The starting design was a 121-residue nanobody directed at a phage tail assembly chaperone-like domain-containing protein from Desulfovibrio. All structures and binding changes described here were computed, not measured in the lab.

Target: MSCHVLCNAAGDIEMWDAQPFPGSTLVDYEVVRGWDGKPYKAGEEPPRPVEAFFEALRASRDARLAATDKYMLADYPISEDNLALVKEYRAALRDLPEQPGAPWDGGGEVTPWPIMPEV

Starting design: QVQLVESGGGLVQPGGSLRLSCAASGFNFLVYIMYWVRQPPGKGLEWVSGIAPNGRLTIYADSVEGRFTIIRDNDKKMVYLQMTSLKTEDTAVYYCAKGFSPSSSSGFDYEGQGTQVTVSS

Here is the predicted structure of the unmutated complex.
Amino acid sequence: MSCHVLCNAAGDIEMWDAQPFPGSTLVDYEVVRGWDGKPYKAGEEPPRPVEAFFEALRASRDARLAATDKYMLADYPISEDNLALVKEYRAALRDLPEQPGAPWDGGGEVTPWPIMPEV
Amino acid sequence: QVQLVESGGGLVQPGGSLRLSCAASGFNFLVYIMYWVRQPPGKGLEWVSGIAPNGRLTIYADSVEGRFTIIRDNDKKMVYLQMTSLKTEDTAVYYCAKGFSPSSSSGFDYEGQGTQVTVSS
């Protein structure tokens, strides 16, 4: 339950390690990364804004679904094979909020987006 | 049809290493988060690791973080699990899965027979 840290003048943790390093101070706590990727004293990391991140994830997912709505039209000129790929992609999008680790960053670069098929 | 074929398991001493492989076919590999899950003897299925379709996000169960590495090769439709510093509690049948399905009895969508990893002195 201890490590060596280096803090900036504002008190923010800049570096940490199990072993001492130049300028470091031994502390009686562990350092963890929060959801935002920044280091915190264990137990002081900001809570993940889960509800807001789910709302953002679902909104971004819905936009991705909507971008493929045209392929679902009965008269859209698309091969049967390509339609099957689009349907699989759309199903993966609908299931995304149910995956372990959701909502990640709420639909940003960290979100494990399905890759849109080339049709 | 969906096929996931696991390999690379074996018997290894504590502290040892193994690399598991999973060959995927019959589905669009690029739309799924791919997972490794495992079933220890006499226990239920537990999640081990996951990797995003583009490979940029990897996530790990606390019990394996720092020891296991998940890798995917989208061109070859392969998933790997590099295991190091193996412990007796890592003994299990390991499966790869193509996502999590709430309608499945196990939640994870796995199709293969798995590969046995046994860690014993």

Numbering is sequential along each chain, not by an antibody scheme. The binder's CDR1 loop lay against a target helix bearing Leu85, Glu88, Tyr89 and Ala92, and reached across to the target loop running from Glu109 to Pro117. CDR2 covered more of that loop, around Pro112. Binder Ile33 sat among target Gln99, Trp104 and Pro112, while binder Tyr35 and CDR3 met the target stretch from Glu98 to Pro100. Each variant was made from the best design so far, the incumbent.

## Variant 1

The edits were p.Asn28Tyr, p.Asn54Asp and p.Arg56His. Binder Asn28 had touched target Leu85 and hydrogen-bonded through its backbone to Glu88, Asn54 had grazed target Ile115, and Arg56 had formed a salt bridge with target Glu109. When these edits were introduced, the predicted complex was tighter, and this became the incumbent.

Tyr28 kept the backbone bond and spread across target Leu85, Glu88 and Pro117. His56 bonded to the backbone of target Glu109 and Val110 and rested on Val110, while Asp54 stayed peripheral. These gains probably outweighed the lost salt bridge and some lost packing at binder Val31, Pro53 and Leu57, though no single edit could be credited.

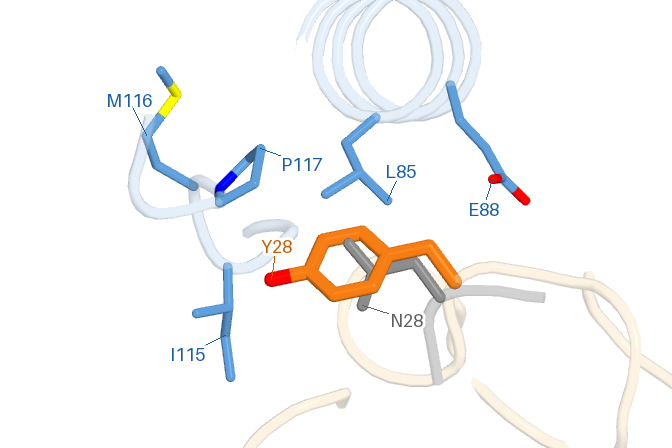
The p.Asn28Tyr edit near target Leu85, Glu88 and Pro117, with the old side chain gray, the new one orange and target residues blue. Dashes in these pictures mark polar contacts in a single prediction; the text follows the consensus of the predictions, so the two can differ.

## Variant 2

This variant combined p.Ile33Leu, p.Pro53Leu and p.Phe100Asn. Binder Ile33 had contacted target Gln99, Trp104 and Pro112, and Pro53 had met target Pro112 and Ile115. Phe100 had rested on target Pro100, its backbone bonded to Gln99. Taken as a whole, the variant was predicted to bind far less tightly than the incumbent. It could not be placed reliably on the target, leaving the cause unresolved.

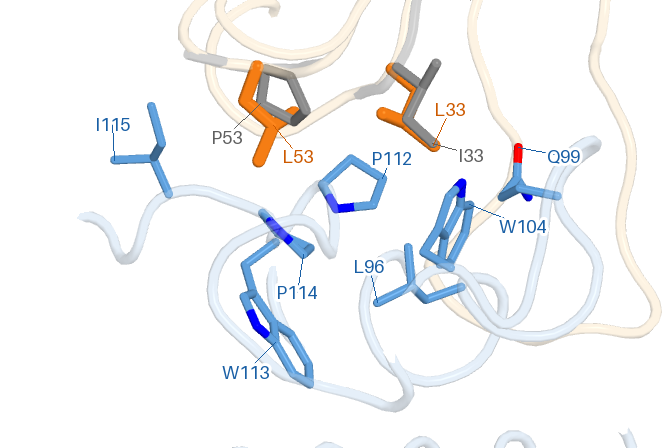
The p.Ile33Leu and p.Pro53Leu edits, overlaid on the earlier pose near target Gln99, Trp104, Pro112 and Ile115.

## Variant 3

The edit p.Pro102Ser replaced a CDR3 proline lying against target Glu98. For this variant, predicted binding strength stayed about the same, and the incumbent remained. Ser102 hydrogen-bonded to Glu98 through both backbone and side chain. Exposed polar groups already bond with water, which may explain the lack of gain.

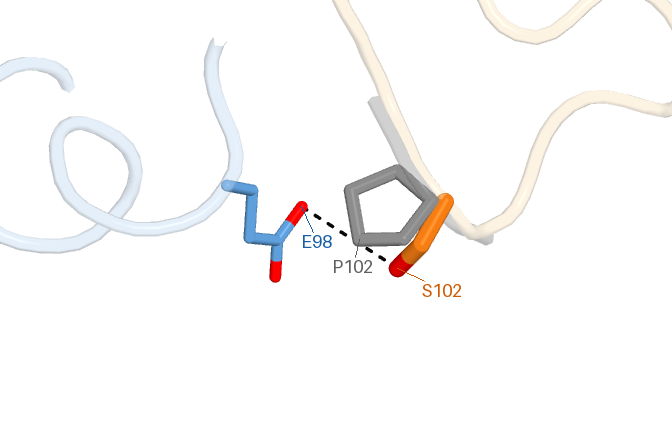
The p.Pro102Ser edit beside target Glu98.

## Variant 4

The edit p.Tyr35Leu removed a tyrosine, just past CDR1, that had hydrogen-bonded to target Gln99 and leaned on Pro100. When it was introduced, the modelled complex was far weaker, with no dependable binding geometry. Leucine is shorter and has neither ring nor hydroxyl, so it probably could not replace those contacts.

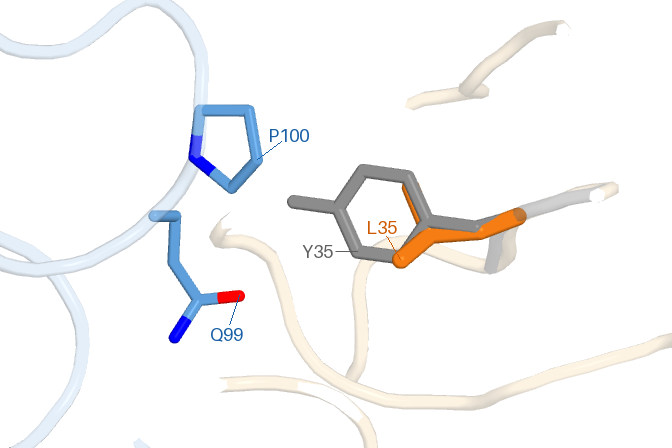
The p.Tyr35Leu edit, overlaid on the earlier pose near target Gln99 and Pro100.

## Variant 5

In CDR1, p.Leu30Lys changed a residue that had held target Ile115 through packing and a backbone-to-backbone hydrogen bond. Taken alone, the edit was expected to leave binding far weaker than the incumbent's. Lys30 kept both interactions, so the contacts did not explain the drop. A charge beside hydrophobic Ile115 may have been costly.

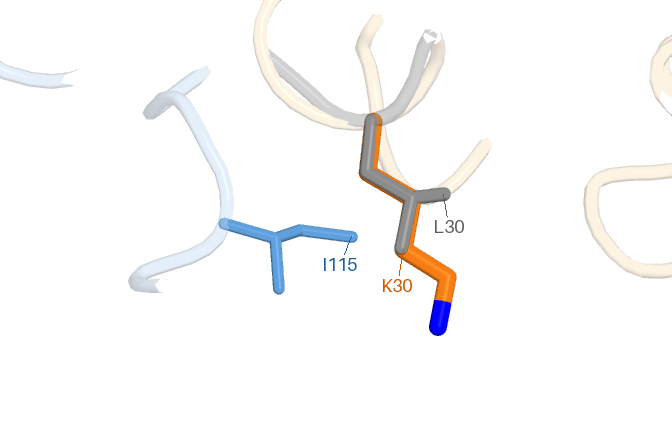
The p.Leu30Lys edit beside target Ile115.

## Variant 6

Here p.Val31Ile, p.Ile33Ser and p.Phe100Tyr came together. Binder Val31 had touched target Tyr89, Ala92 and Pro114, Ile33 the target's Trp104 patch, and Phe100 target Gln99 and Pro100. For this variant, predicted binding strength shrank sharply.

Ser33 only brushed target Pro112, Ile31 now met target Glu88 and Tyr89, and binder Tyr28 lost its hold on Glu88. Tyr100 preserved the old contacts, suggesting that the trouble lay in CDR1.

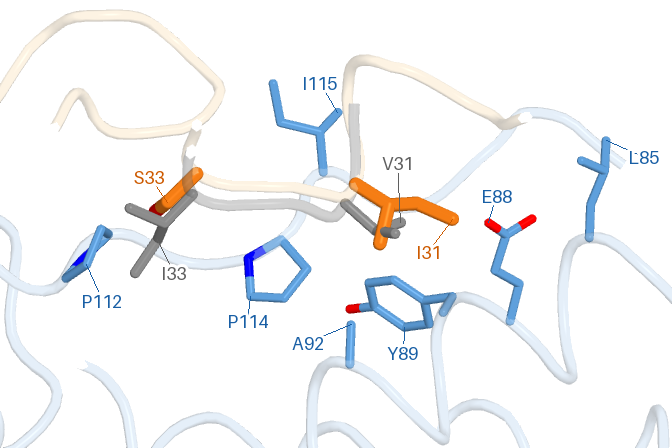
The p.Val31Ile and p.Ile33Ser edits near target Glu88, Tyr89, Ala92 and Pro112.

## Variant 7

The edits p.Ile33Met and p.Leu57Val shared a neighbourhood: binder Ile33 had pressed against target Gln99, Trp104 and Pro112, while Leu57 had skimmed target Trp104, Val110 and Pro112. When both were introduced, the computed complex was far weaker, and its arrangement was uncertain. Flexible methionine may have fitted worse than branched isoleucine, although the valine could also have contributed.

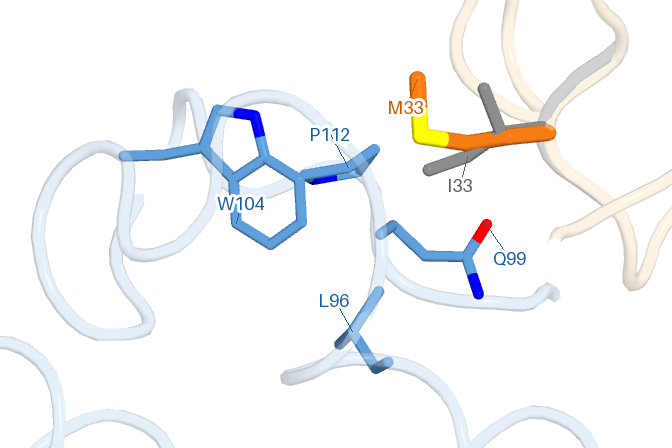
The p.Ile33Met edit among target Leu96, Gln99, Trp104 and Pro112.

## Variant 8

This variant paired p.Tyr28Leu with p.Leu30Phe. Binder Tyr28 had covered target Leu85, Glu88 and Pro117, and Leu30 had held target Ile115. Taken together, the edits were predicted to loosen binding greatly. No trustworthy placement emerged, so the lost ring at 28 and the added bulk at 30 both remained possible causes.

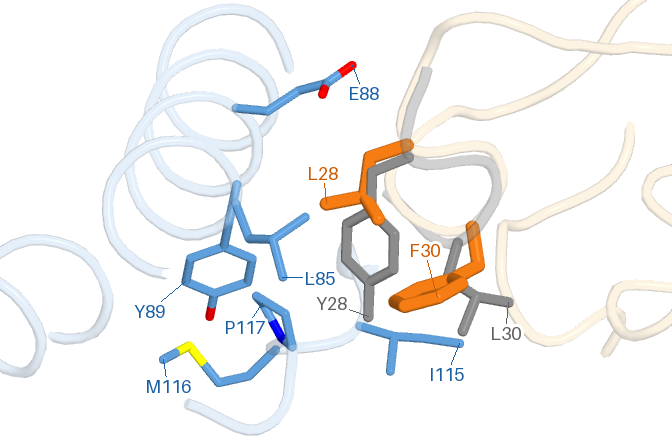
The p.Tyr28Leu and p.Leu30Phe edits near target Leu85, Glu88, Ile115 and Pro117.

## Variant 9

Next came p.Leu57Met and p.Phe100Asn. Binder Leu57 had lightly touched target Trp104, Val110 and Pro112, and Phe100 had engaged target Gln99 and Pro100. For this variant, modelled binding strength fell steeply.

Met57 settled against target Pro112, while binder His56 lost its packing with target Val110. Asn100 kept the backbone bond to target Gln99 but no longer covered Pro100, and binder Pro102 left target Glu98. Disturbance in either loop could have been responsible.

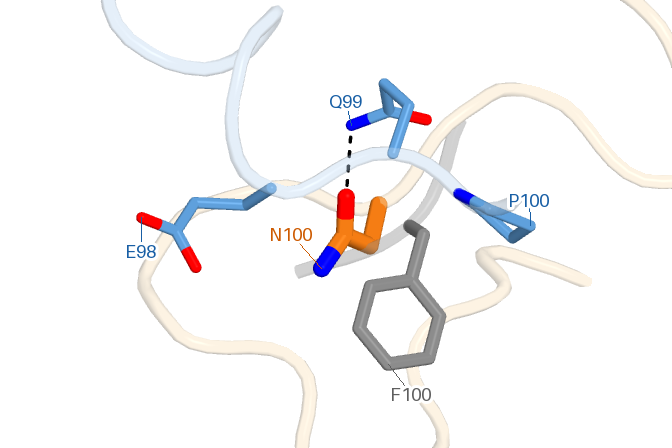
The p.Phe100Asn edit near target Glu98, Gln99 and Pro100.

## Variant 10

The single edit p.Phe100Tyr added a hydroxyl to the ring resting on target Pro100. When it was introduced, the predicted complex was about as tight as before, and the edit was not kept. Tyr100 retained that packing and the backbone bond to target Gln99, so the hydroxyl apparently added little. This pointed further toward the CDR1 edits as the cause in variant 6.

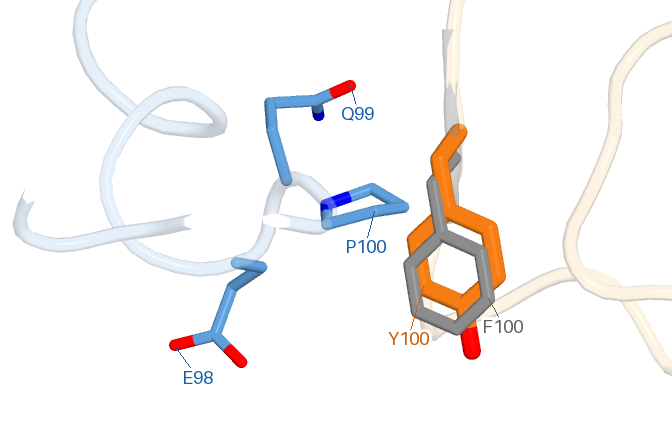
The p.Phe100Tyr edit near target Glu98, Gln99 and Pro100.

## Variant 11

The edits were p.Tyr32Asn, p.Ile33Phe and p.Phe100His. Binder Tyr32 had lain against and hydrogen-bonded to target Glu88, Ile33 had occupied the target's Trp104 patch, and Phe100 had met target Gln99 and Pro100. Taken as a whole, the variant was expected to bind far less tightly than the incumbent. Crowding by Phe33 or the shorter reach of Asn32 was plausible, but there was no reliable structure to judge from.

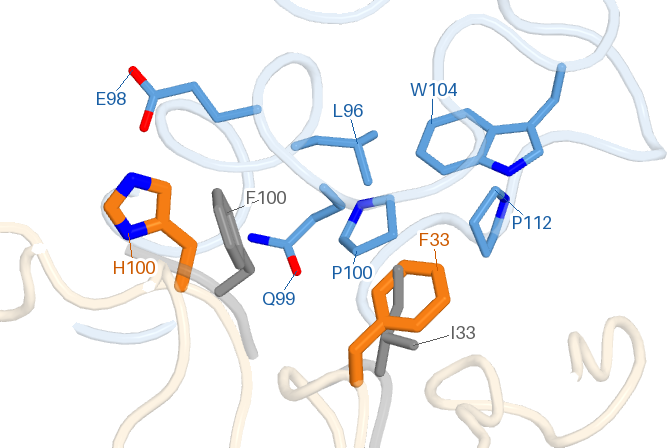
The p.Ile33Phe and p.Phe100His edits near target Gln99, Pro100, Trp104 and Pro112.

## Variant 12

In CDR2, p.Pro53Lys replaced a proline nestled against target Pro112 and Ile115. For this variant, predicted binding strength shrank greatly, and the binder found no convincing position. A long, charged side chain probably suited this nonpolar surface poorly, and the loop may also have needed proline's rigidity.

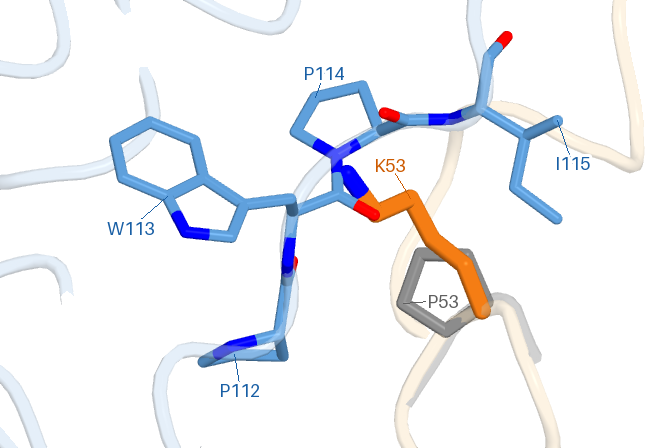
The p.Pro53Lys edit, overlaid on the earlier pose along target Pro112 to Ile115.

## Variant 13

This variant joined p.Val31Tyr with p.Ile33Ser. Binder Val31 had sat against target Tyr89, Ala92 and Pro114, and Ile33 against target Gln99, Trp104 and Pro112. When the pair was introduced, the modelled complex was far weaker, and its contacts could not be trusted. Tyrosine may have overfilled one site, serine may have underfilled the other, or both.

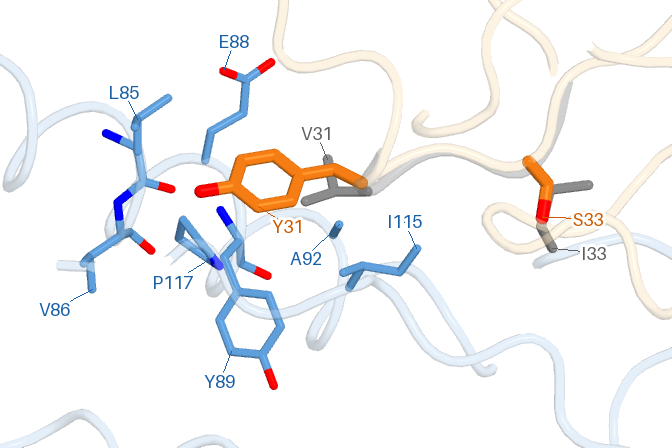
The p.Val31Tyr and p.Ile33Ser edits, overlaid on the earlier pose near target Glu88, Tyr89, Ala92 and Ile115.

## Variant 14

The edits were p.Tyr28Phe, p.Tyr35Gln and p.Pro53Gly. Binder Tyr28 had touched target Leu85, Glu88 and Pro117, Tyr35 target Gln99 and Pro100, and Pro53 target Pro112 and Ile115. Taken together, they were predicted to make binding far weaker. No credible geometry resulted, but variants 4 and 12 made positions 35 and 53 the likelier causes.

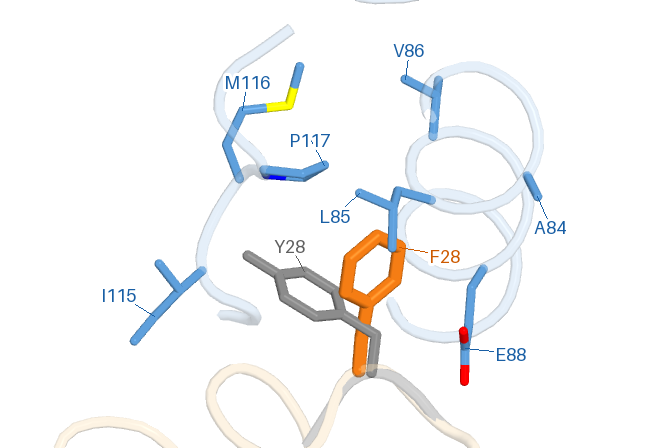
The p.Tyr28Phe edit, overlaid on the earlier pose near target Leu85, Glu88 and Pro117.

## Variant 15

Here p.Phe27Met accompanied p.Phe100Ser. Binder Phe27 had grazed target Glu88, while Phe100 had covered target Pro100 and bonded through its backbone to Gln99. For this variant, predicted binding strength grew, and it became the incumbent.

Met27 remained marginal, and Ser100 only brushed target Asp95 and Gln99. However, neighbouring binder Ser101 gained a backbone hydrogen bond to target Asp95, while Pro102 left target Glu98. CDR3 may have resettled favorably toward the helix, a shift not seen with Asn100 in variant 9. Neither edit was tested alone.

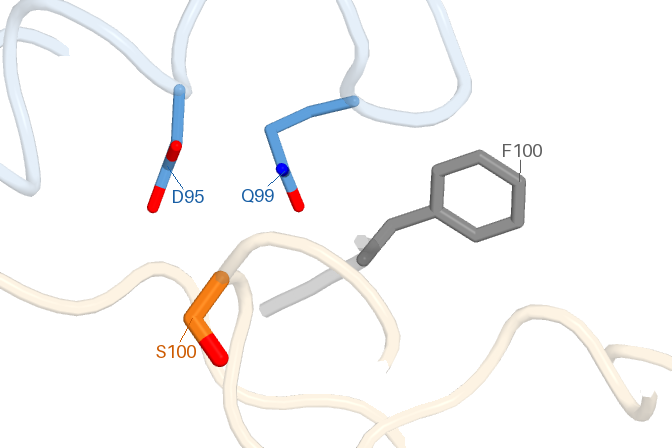
The p.Phe100Ser edit near target Asp95 and Gln99, with the old binder overlaid on the new pose.

## Variant 16

This variant carried p.Asp54Ile, p.Leu57Gln and p.Ser101Arg. In the incumbent, Asp54 had skimmed target Ile115, Leu57 had rested on target Val110, and Ser101 had hydrogen-bonded to target Asp95. When the edits were introduced, the computed complex was far weaker.

Arg101 formed salt bridges with target Asp95 and Glu98, and Ile54 stayed peripheral. Gln57 bonded to the backbone of target Glu109, but binder His56 lost its hydrogen bonds and packing on that loop. Exposed salt bridges may have been poor compensation for that loss.

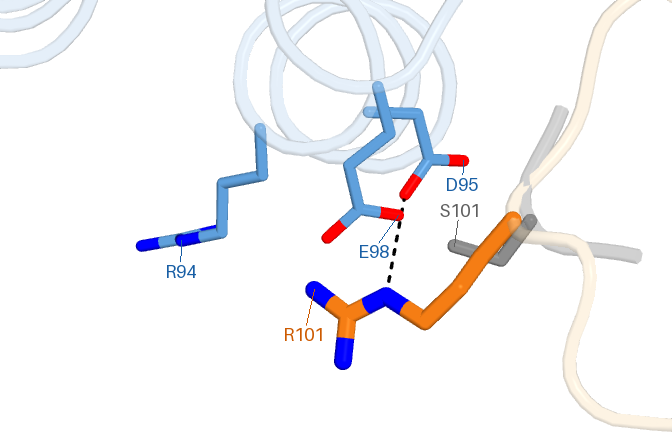
The p.Ser101Arg edit near target Arg94, Asp95 and Glu98.

## Variant 17

The edit p.Val31Ala trimmed the CDR1 side chain that had contacted target Tyr89, Ala92 and Pro114. Taken alone, it was predicted to give tighter binding than the incumbent's, and it was kept.

Ala31 made only light contacts, but binder Tyr28 gained a hydrogen bond to the backbone of target Ile115, and binder Tyr32 reached target Ala92. The smaller residue probably let its neighbours seat more closely.

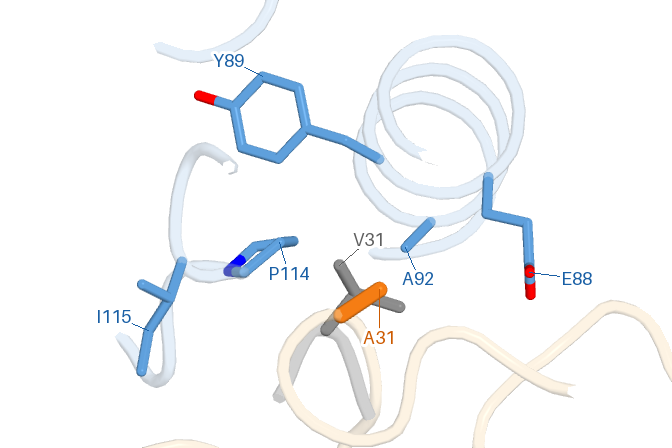
The p.Val31Ala edit among target Glu88, Tyr89, Ala92, Pro114 and Ile115.

## The final design and what the predictions favored

Variant 17 was the overall best and was predicted to bind far more tightly than the starting design, with a confidently modelled interface. It carried p.Phe27Met, p.Asn28Tyr, p.Val31Ala, p.Asn54Asp, p.Arg56His and p.Phe100Ser.

Final design: QVQLVESGGGLVQPGGSLRLSCAASGMYFLAYIMYWVRQPPGKGLEWVSGIAPDGHLTIYADSVEGRFTIIRDNDKKMVYLQMTSLKTEDTAVYYCAKGSSPSSSSGFDYEGQGTQVTVSS

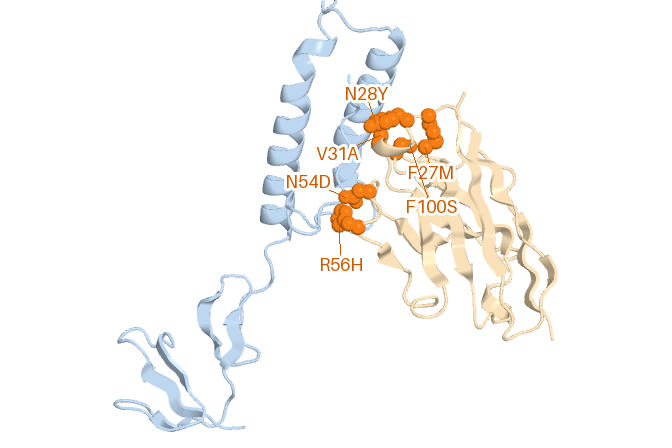
The whole final complex, with the target pale blue, the binder pale orange and side chains differing from the start as orange spheres.

The predictions favored a closely fitted, largely nonpolar interface secured by hydrogen bonds. Single edits supported hydrophobic Leu30 on target Ile115, compact Pro53 along target Pro112 to Ile115, aromatic Tyr35 at target Gln99 and Pro100, and a small residue at binder position 31. Ile33 seemed best left against the target's Trp104 patch, since every variant replacing it fared far worse, though always alongside other edits.

With less direct evidence, the predictions also favored Tyr28 and Tyr32 around target Glu88, His56 bonding to the backbone of target Glu109 and Val110, and Ser101 bonding to target Asp95. CDR3 allowed some latitude, accepting tyrosine at 100, serine there alongside Met27, and serine at 102.

They argued against lysine at binder positions 30 or 53, losing the tyrosine at 35, and probably adding bulk at 31. New salt bridges or hydrogen bonds did not guarantee tighter predicted binding, particularly when established contacts were lost along the way.